User: The target is a Methanobrevibacter protein adenylyltransferase: MIQVSPDEMEIIINIIQKHAKNCKVLIFGSRLKGNNKKFSDLDLAFICNEGLGLKRRINLDIKFEESDLPYKVDVVDYNEASKEFKKIIDEKNKKIWDNSG

The starting nanobody, numbered sequentially along its chain: EVQLVESGGGLVQPGGSLRLSCAASGFTIEDYVMSWVRQAPGKGLEWVSYILFNGIKTNYADSVKGRFTISRDNSKNTLYLQMNSLRAEDTASYYCARWDLLVDEFDVWGQGTLVTVSS

Structure prediction before any mutation:
Amino acid sequence: MIQVSPDEMEIIINIIQKHAKNCKVLIFGSRLKGNNKKFSDLDLAFICNEGLGLKRRINLDIKFEESDLPYKVDVVDYNEASKEFKKIIDEKNKKIWDNSG
Amino acid sequence: EVQLVESGGGLVQPGGSLRLSCAASGFTIEDYVMSWVRQAPGKGLEWVSYILFNGIKTNYADSVKGRFTISRDNSKNTLYLQMNSLRAEDTASYYCARWDLLVDEFDVWGQGTLVTVSS
Repeated sequence: MIQVSPDEMEIIINIIQKHAKNCKVLIFGSRLKGNNKKFSDLDLAFICNEGLGLKRRINLDIKFEESDLPYKVDVVDYNEASKEFKKIIDEKNKKIWDNSG
Repeated sequence: EVQLVESGGGLVQPGGSLRLSCAASGFTIEDYVMSWVRQAPGKGLEWVSYILFNGIKTNYADSVKGRFTISRDNSKNTLYLQMNSLRAEDTASYYCARWDLLVDEFDVWGQGTLVTVSS
């Protein structure tokens, strides 16, 4: 269970649709578990055909920081992630957006 | 005149540390997304790190995450890159750059400072 409210999910999806529409986006990390612990950051992995790229990464960071979300969003470009980090993402994730195809 | 001037590069052994500085003049770095970009010999540009307005959010290329820290001192109008656990593949010219939000490109660049990681 994802610890992201419906209103928060709407904000996240609107930003993705505008700035990374042609990607697949996964939640991973601590908010994926949905347990009783406090939360700090939301971890998002972006899987895009030729990588997310710096332009979109900066714009996503700006839009998430400007949003009403009550936490920071960590934007990860999957194509640039190390082999070890990709394994972490691949082992436990939840897809929230997929318009890559 | 808008200008960025890097310093602090040099020769360092693998596992060592360096701190790069980038002095800005002609604008207030606090108002801009600022970035470090590097170019290894014979290679293209590789983005290293950026810091958003007011220093609230930072981001890093995966290859340097956990080893490098971007920061700024607004009173000195200076951007920093603390580089720890350096590796041979970190050898590059390191550039400080300002991001232009209107055109989504870097519009001001420094001349670079060379970092050589070699035993």

The structures and effects discussed come from a prediction model, so real binding may differ.

The first design is Ile56Gly in the binder's CDR2, where isoleucine only grazes target Glu65 and Lys72. Does it leave affinity intact?

Advisor: Predicted affinity actually increases, making this the current lead. Gly56 has no steady target contact, but neighbouring binder Lys57 gains a salt bridge to target Asp61. Glycine may give the loop freedom to place that lysine better.

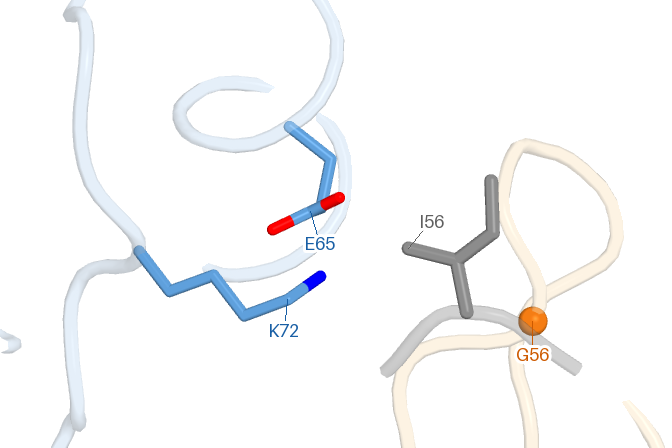
Ile56Gly near target Glu65 and Lys72, with the old side chain gray, the new one orange and target residues blue. Each close-up shows one of several predicted models, with close polar atoms joined by dashes; only those that persist from model to model count as bonds in the text.

User: Next come Tyr50Pro and Lys57Asp in CDR2. Tyr50 packs against target Leu54, Ile58 and Asp61, and hydrogen-bonds to Asp61 and the Arg57 backbone. Lys57 lies against target Asp61 and Glu65, makes that salt bridge and hydrogen-bonds to the Val73 backbone. Does the pair reduce affinity?

Advisor: Yes, predicted affinity falls sharply, and no reliable complex emerges. Proline removes the ring and hydroxyl, while aspartate puts negative charge beside two target acids. Either could be responsible.

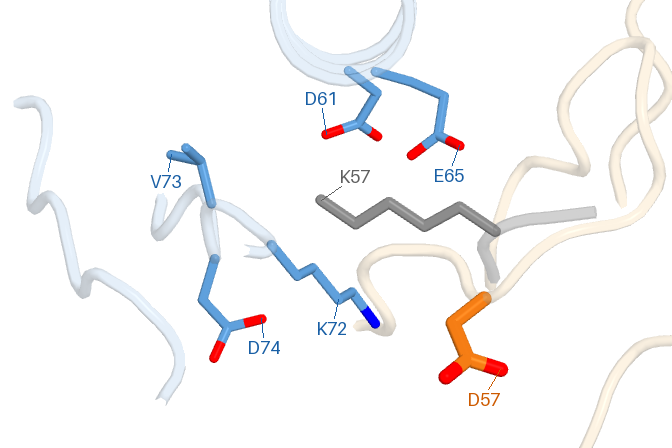
Lys57Asp with target Asp61, Glu65, Lys72, Val73 and Asp74.

User: In the binder, CDR2's Asn59 hydrogen-bonds to target Arg57 and Asp61, and CDR3's Leu101 rests on target Ile62. Is Asn59Ala with Leu101Val a gain-of-affinity change?

Advisor: Yes, modelled affinity improves, and both swaps join the lead. Ala59 only brushes target Asp61, and Val101 scarcely reaches Ile62. These thinner contacts don't explain the gain, and neither swap can take the credit alone.

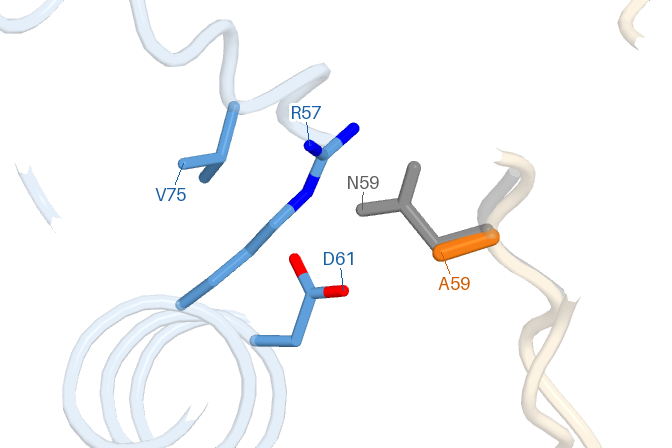
Asn59Ala with target Arg57, Asp61 and Val75.

User: Good or bad for binding: Lys57Thr with Glu105Asp? Binder Lys57 holds target Asp61, Glu65 and Val73, while Glu105 in CDR3 has no steady partner.

Advisor: Neither, by the predictions, so the lead stays. Thr57 trades the lysine's contacts for a backbone hydrogen bond with target Glu65, and Asp105 stays unengaged. The salt bridge seems dispensable here.

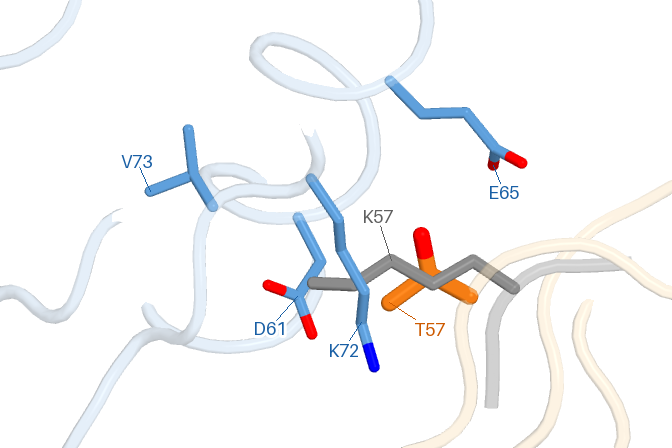
Lys57Thr with target Asp61, Glu65, Lys72 and Val73.

User: In the current lead, Tyr50 packs against target Leu54, Ile58 and Asp61 and hydrogen-bonds to Asp61. Does Tyr50Arg leave affinity intact?

Advisor: No, computed affinity drops steeply, with no dependable binding mode. Arginine could in principle pair with target Asp61, but its charge probably suits the greasy Leu54 and Ile58 poorly.

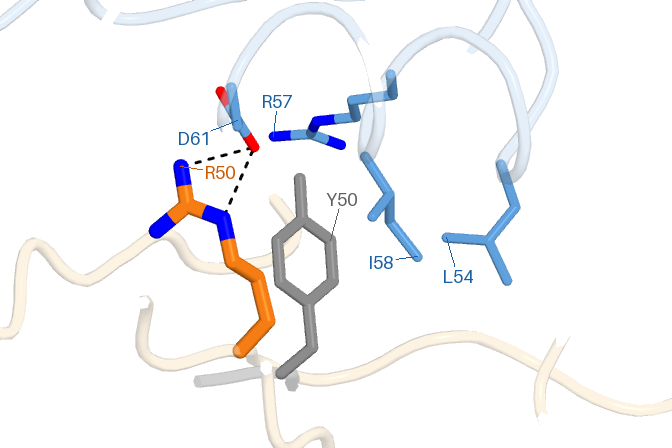
Tyr50Arg with target Leu54, Arg57, Ile58 and Asp61.

User: Does Glu105Asp alone, shortening that unpartnered CDR3 acid, reduce affinity?

Advisor: No, predicted affinity seems steady, and the swap isn't kept. Asp105 forms a salt bridge with target Lys55, but binder Asp104 stops packing against that lysine. The two effects may cancel.

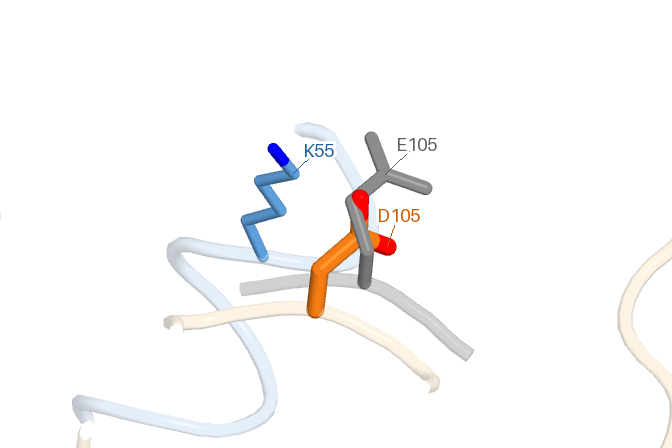
Glu105Asp with target Lys55.

User: Is Tyr50Met, replacing the ring that spans target Leu54, Ile58 and Asp61, a gain-of-affinity swap?

Advisor: No, it greatly reduces expected affinity, and the binder's placement becomes uncertain. Methionine is hydrophobic but has neither a flat ring nor a hydroxyl for target Asp61, suggesting that greasiness alone is insufficient.

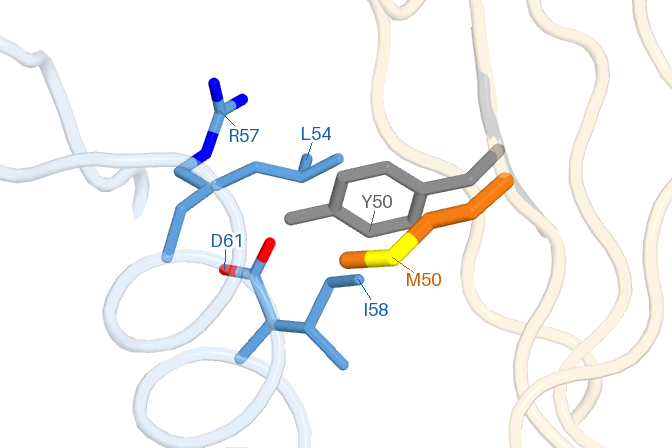
Tyr50Met with target Leu54, Arg57, Ile58 and Asp61.

User: Val33 in CDR1 touches target Ile58, and Leu52 in CDR2 nestles against target Asp61, Ile62 and Glu65. Good or bad for binding: Val33Phe with Leu52Asn?

Advisor: Very bad in the model, which finds no convincing complex. Phenylalanine may crowd target Ile58, and polar asparagine may serve Ile62 poorly, but their effects can't be separated.

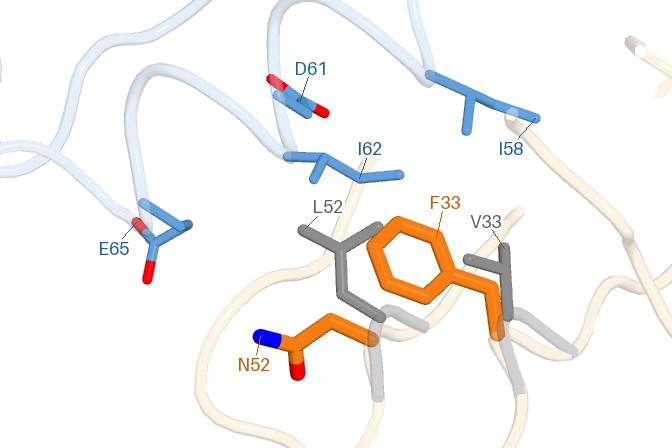
Val33Phe and Leu52Asn laid onto the earlier design's pose, with target Ile58, Asp61, Ile62 and Glu65.

User: Asp100 in CDR3 makes no steady target contact. Does Asp100Ser leave affinity intact?

Advisor: Yes, predicted affinity holds, and the lead is unchanged. Serine finds no partner either, so the charge here probably matters little.

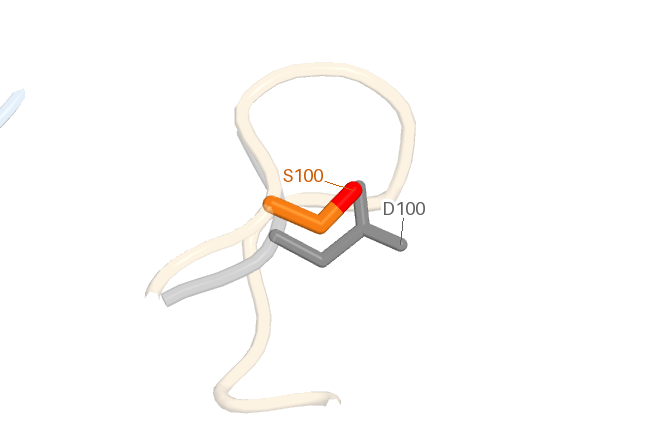
Asp100Ser, with no target residue close enough to draw.

User: Does Tyr50Leu, at the binder's contact with target Leu54, Ile58 and Asp61, reduce affinity?

Advisor: Yes, modelled affinity decreases drastically, leaving no trustworthy pose. Leucine is shorter and cannot hydrogen-bond to target Asp61. Tyrosine's combination of reach, ring and hydroxyl appears to matter.

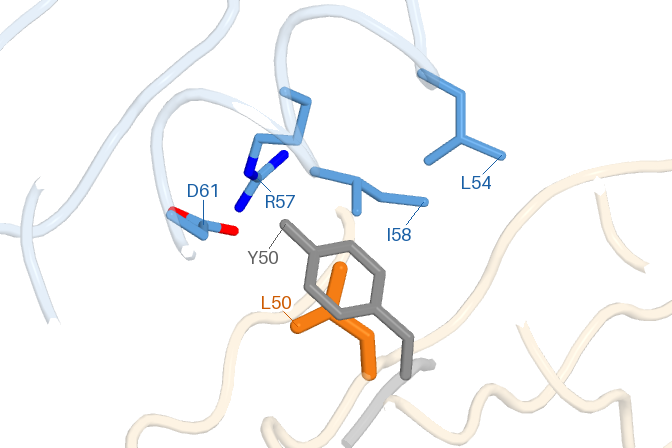
Tyr50Leu with target Leu54, Arg57, Ile58 and Asp61.

User: Binder Leu52 sits against target Asp61, Ile62 and Glu65. Is Leu52Tyr a gain-of-affinity swap?

Advisor: No, predicted affinity plunges, and the model can't place the binder with confidence. A long, rigid ring probably doesn't fit where leucine meets the target helix.

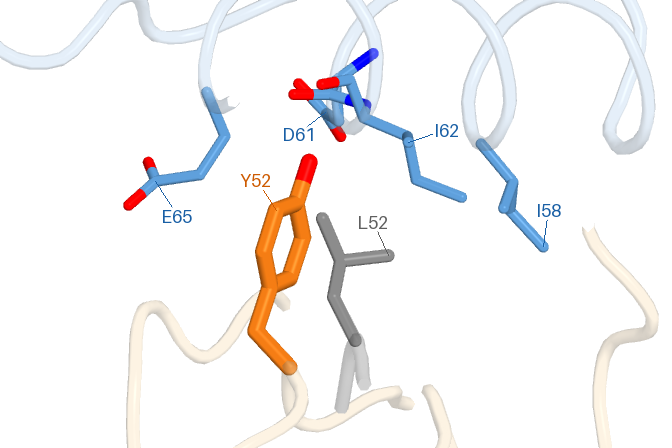
Leu52Tyr with target Ile58, Asp61, Ile62 and Glu65.

User: Good or bad for binding: Asp100Ser and Glu105Asp together, at two CDR3 positions without steady target contacts?

Advisor: Neither is expected, and the lead stands. Ser100 stays free, while Asp105 packs and forms a salt bridge with target Lys55, which binder Asp104 again releases. Binder Tyr50 also picks up target Arg57. This looks like contacts being reshuffled without net benefit.

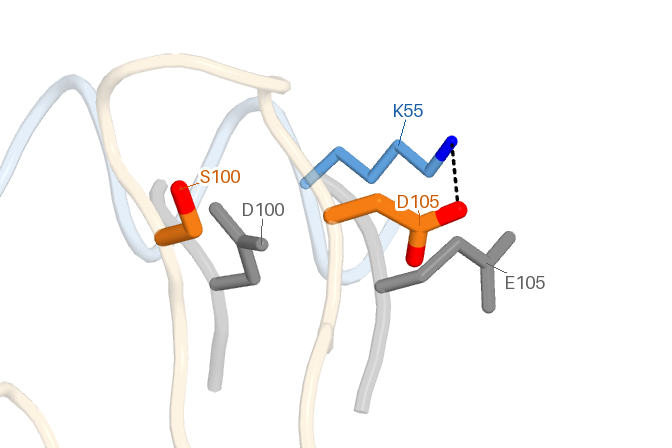
Glu105Asp and Asp100Ser with target Lys55.

User: Now Tyr50Asn with Asp104Ser. Tyr50 covers target Leu54, Ile58 and Asp61, while CDR3's Asp104 leans on target Lys55 and hydrogen-bonds to target Asn59. Does affinity stay intact?

Advisor: No, computed affinity drops heavily. Asn50 only skims target Ile58 and Asp61, and Ser104 hardly reaches target Lys55 and Asn59. Binder Val33 and Lys57 lose packing too, which new contacts from binder Glu105 and Phe106 don't offset. Both replacements are probably too short, though the other Tyr50 swaps suggest that losing tyrosine could suffice.

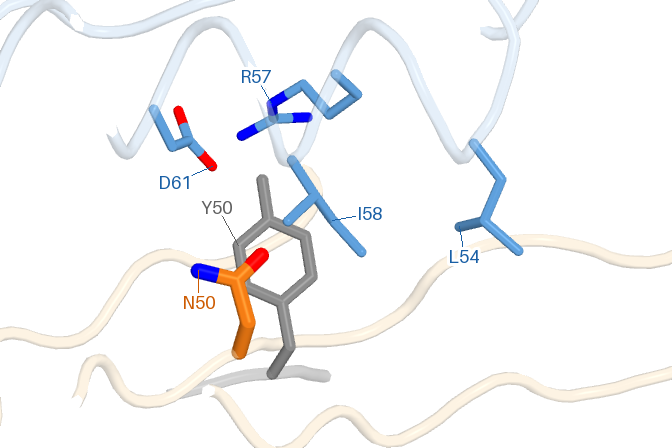
Tyr50Asn with target Leu54, Arg57, Ile58 and Asp61.

User: In CDR2, Phe53 packs against target Ile62, and Ala59 brushes target Asp61. Does Phe53Ile with Ala59Tyr reduce affinity?

Advisor: Yes, predicted affinity decreases greatly. Ile53 loses hold of the target. Tyr59 reaches target Asp61 and Lys72, but binder Lys57 loses its packing and salt bridge with Asp61, and binder Val33 leaves target Ile58. The bulky tyrosine may displace its neighbours, though the lost phenylalanine could matter as much.

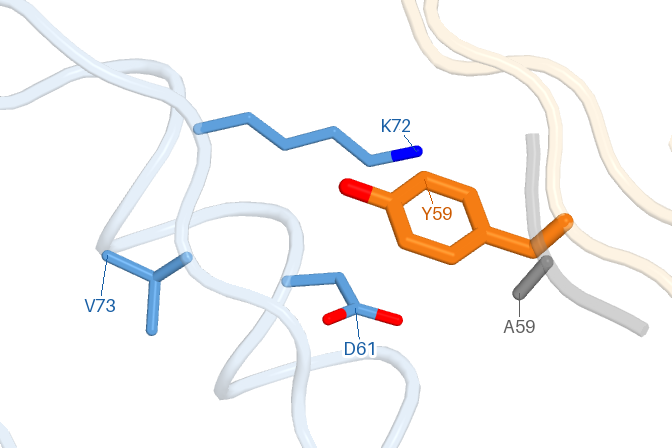
Ala59Tyr with target Asp61, Lys72 and Val73.

User: Gly55 in CDR2 has no steady contact, and Phe106 in CDR3 rests on target Leu54. Is Gly55Ser with Phe106Tyr a gain-of-affinity change?

Advisor: Yes, predicted affinity improves, and this becomes the current lead. Ser55 hydrogen-bonds to target Glu65, Tyr106 keeps the packing on Leu54, and binder Tyr60 gains a backbone hydrogen bond with target Arg57. The added bonds plausibly help, but neither swap is tested alone.

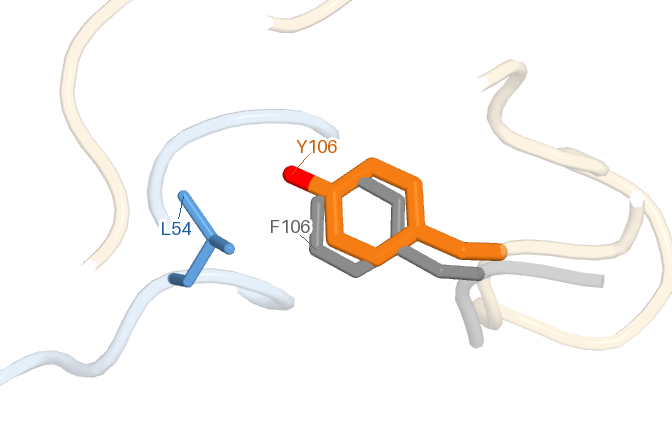
Phe106Tyr with target Leu54.

User: Good or bad for binding: Leu52Trp with Phe53Ile? Both original binder residues touch target Ile62, and Leu52 also meets Asp61 and Glu65.

Advisor: Very bad, as predicted, with no credible docking. Tryptophan is probably too large, and isoleucine may miss target Ile62, so the blame can't be assigned.

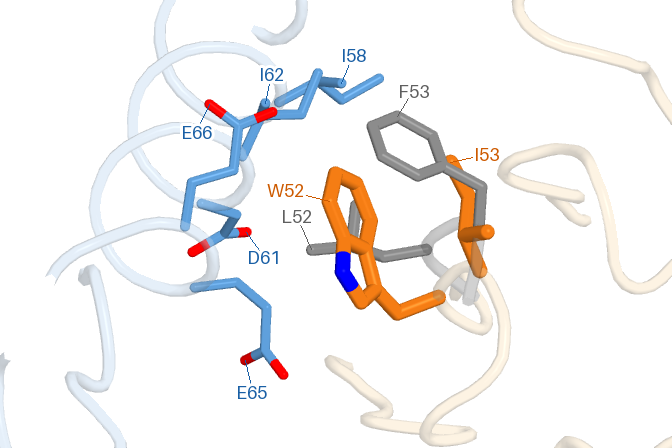
Leu52Trp and Phe53Ile with target Ile58, Asp61, Ile62, Glu65 and Glu66.

User: Does Leu52Phe alone, facing the same target Asp61, Ile62 and Glu65, leave affinity intact?

Advisor: No, expected affinity collapses, and the pose is again uncertain. Phenylalanine is hydrophobic like leucine and lacks tyrosine's hydroxyl, which points to the ring's size or shape as the problem.

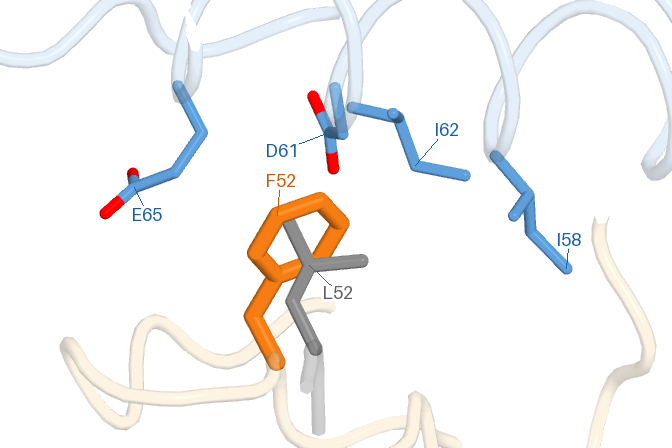
Leu52Phe with target Ile58, Asp61, Ile62 and Glu65.

User: Ser55Gly and Ala59Asn restore two starting residues. Binder Ser55 hydrogen-bonds to target Glu65, and Ala59 grazes target Asp61. Does the pair reduce affinity?

Advisor: Yes, modelled affinity seems to decrease, so the lead stays. Gly55 loses the bond to target Glu65, while binder Asn59 hydrogen-bonds to target Arg57, Asp61 and the Val75 backbone. Those bonds may not repay the cost of stripping water from polar groups, or the lost serine may dominate.

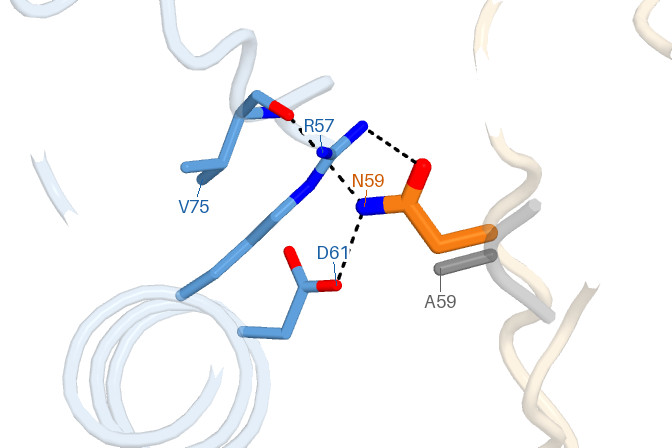
Ala59Asn with target Arg57, Asp61 and Val75.

User: Which design is best overall?

Advisor: The one carrying Gly55Ser, Ile56Gly, Asn59Ala, Leu101Val and Phe106Tyr. It is predicted to bind far better than the start, with a confidently modelled interface.

Its sequence: EVQLVESGGGLVQPGGSLRLSCAASGFTIEDYVMSWVRQAPGKGLEWVSYILFNSGKTAYADSVKGRFTISRDNSKNTLYLQMNSLRAEDTASYYCARWDVLVDEYDVWGQGTLVTVSS

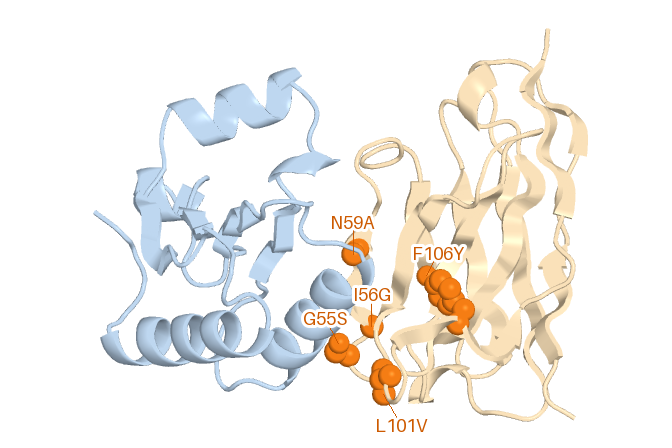
The final complex, with the target pale blue, the binder pale orange and side chains that differ from the start as orange spheres.

User: What does this target want from a binder?

Advisor: The predictions favor hydrophobic cover for the target's helical Leu54, Ile58 and Ile62, with polar partners for Asp61 and Glu65. They most clearly want tyrosine at binder position 50, combining packing with a hydrogen bond to target Asp61, and compact, hydrophobic leucine at 52.

Around these, the best design keeps small Val33 and aromatic Trp47, Phe53, Trp99 and Tyr106 against the hydrophobic patch, with Asp104 beside target Lys55 and Asn59. Glycine is favored at binder 56. Serine at 55, alanine at 59, valine at 101 and tyrosine at 106 are supported only as parts of paired swaps. Binder 57 accepts lysine or threonine, and the swaps tried at 100 and 105 change little.

The predictions argue against replacing Tyr50 or putting a ring at 52. From paired swaps, they also caution against bulk at binder 33 or 59, isoleucine at 53 and an acid at 57.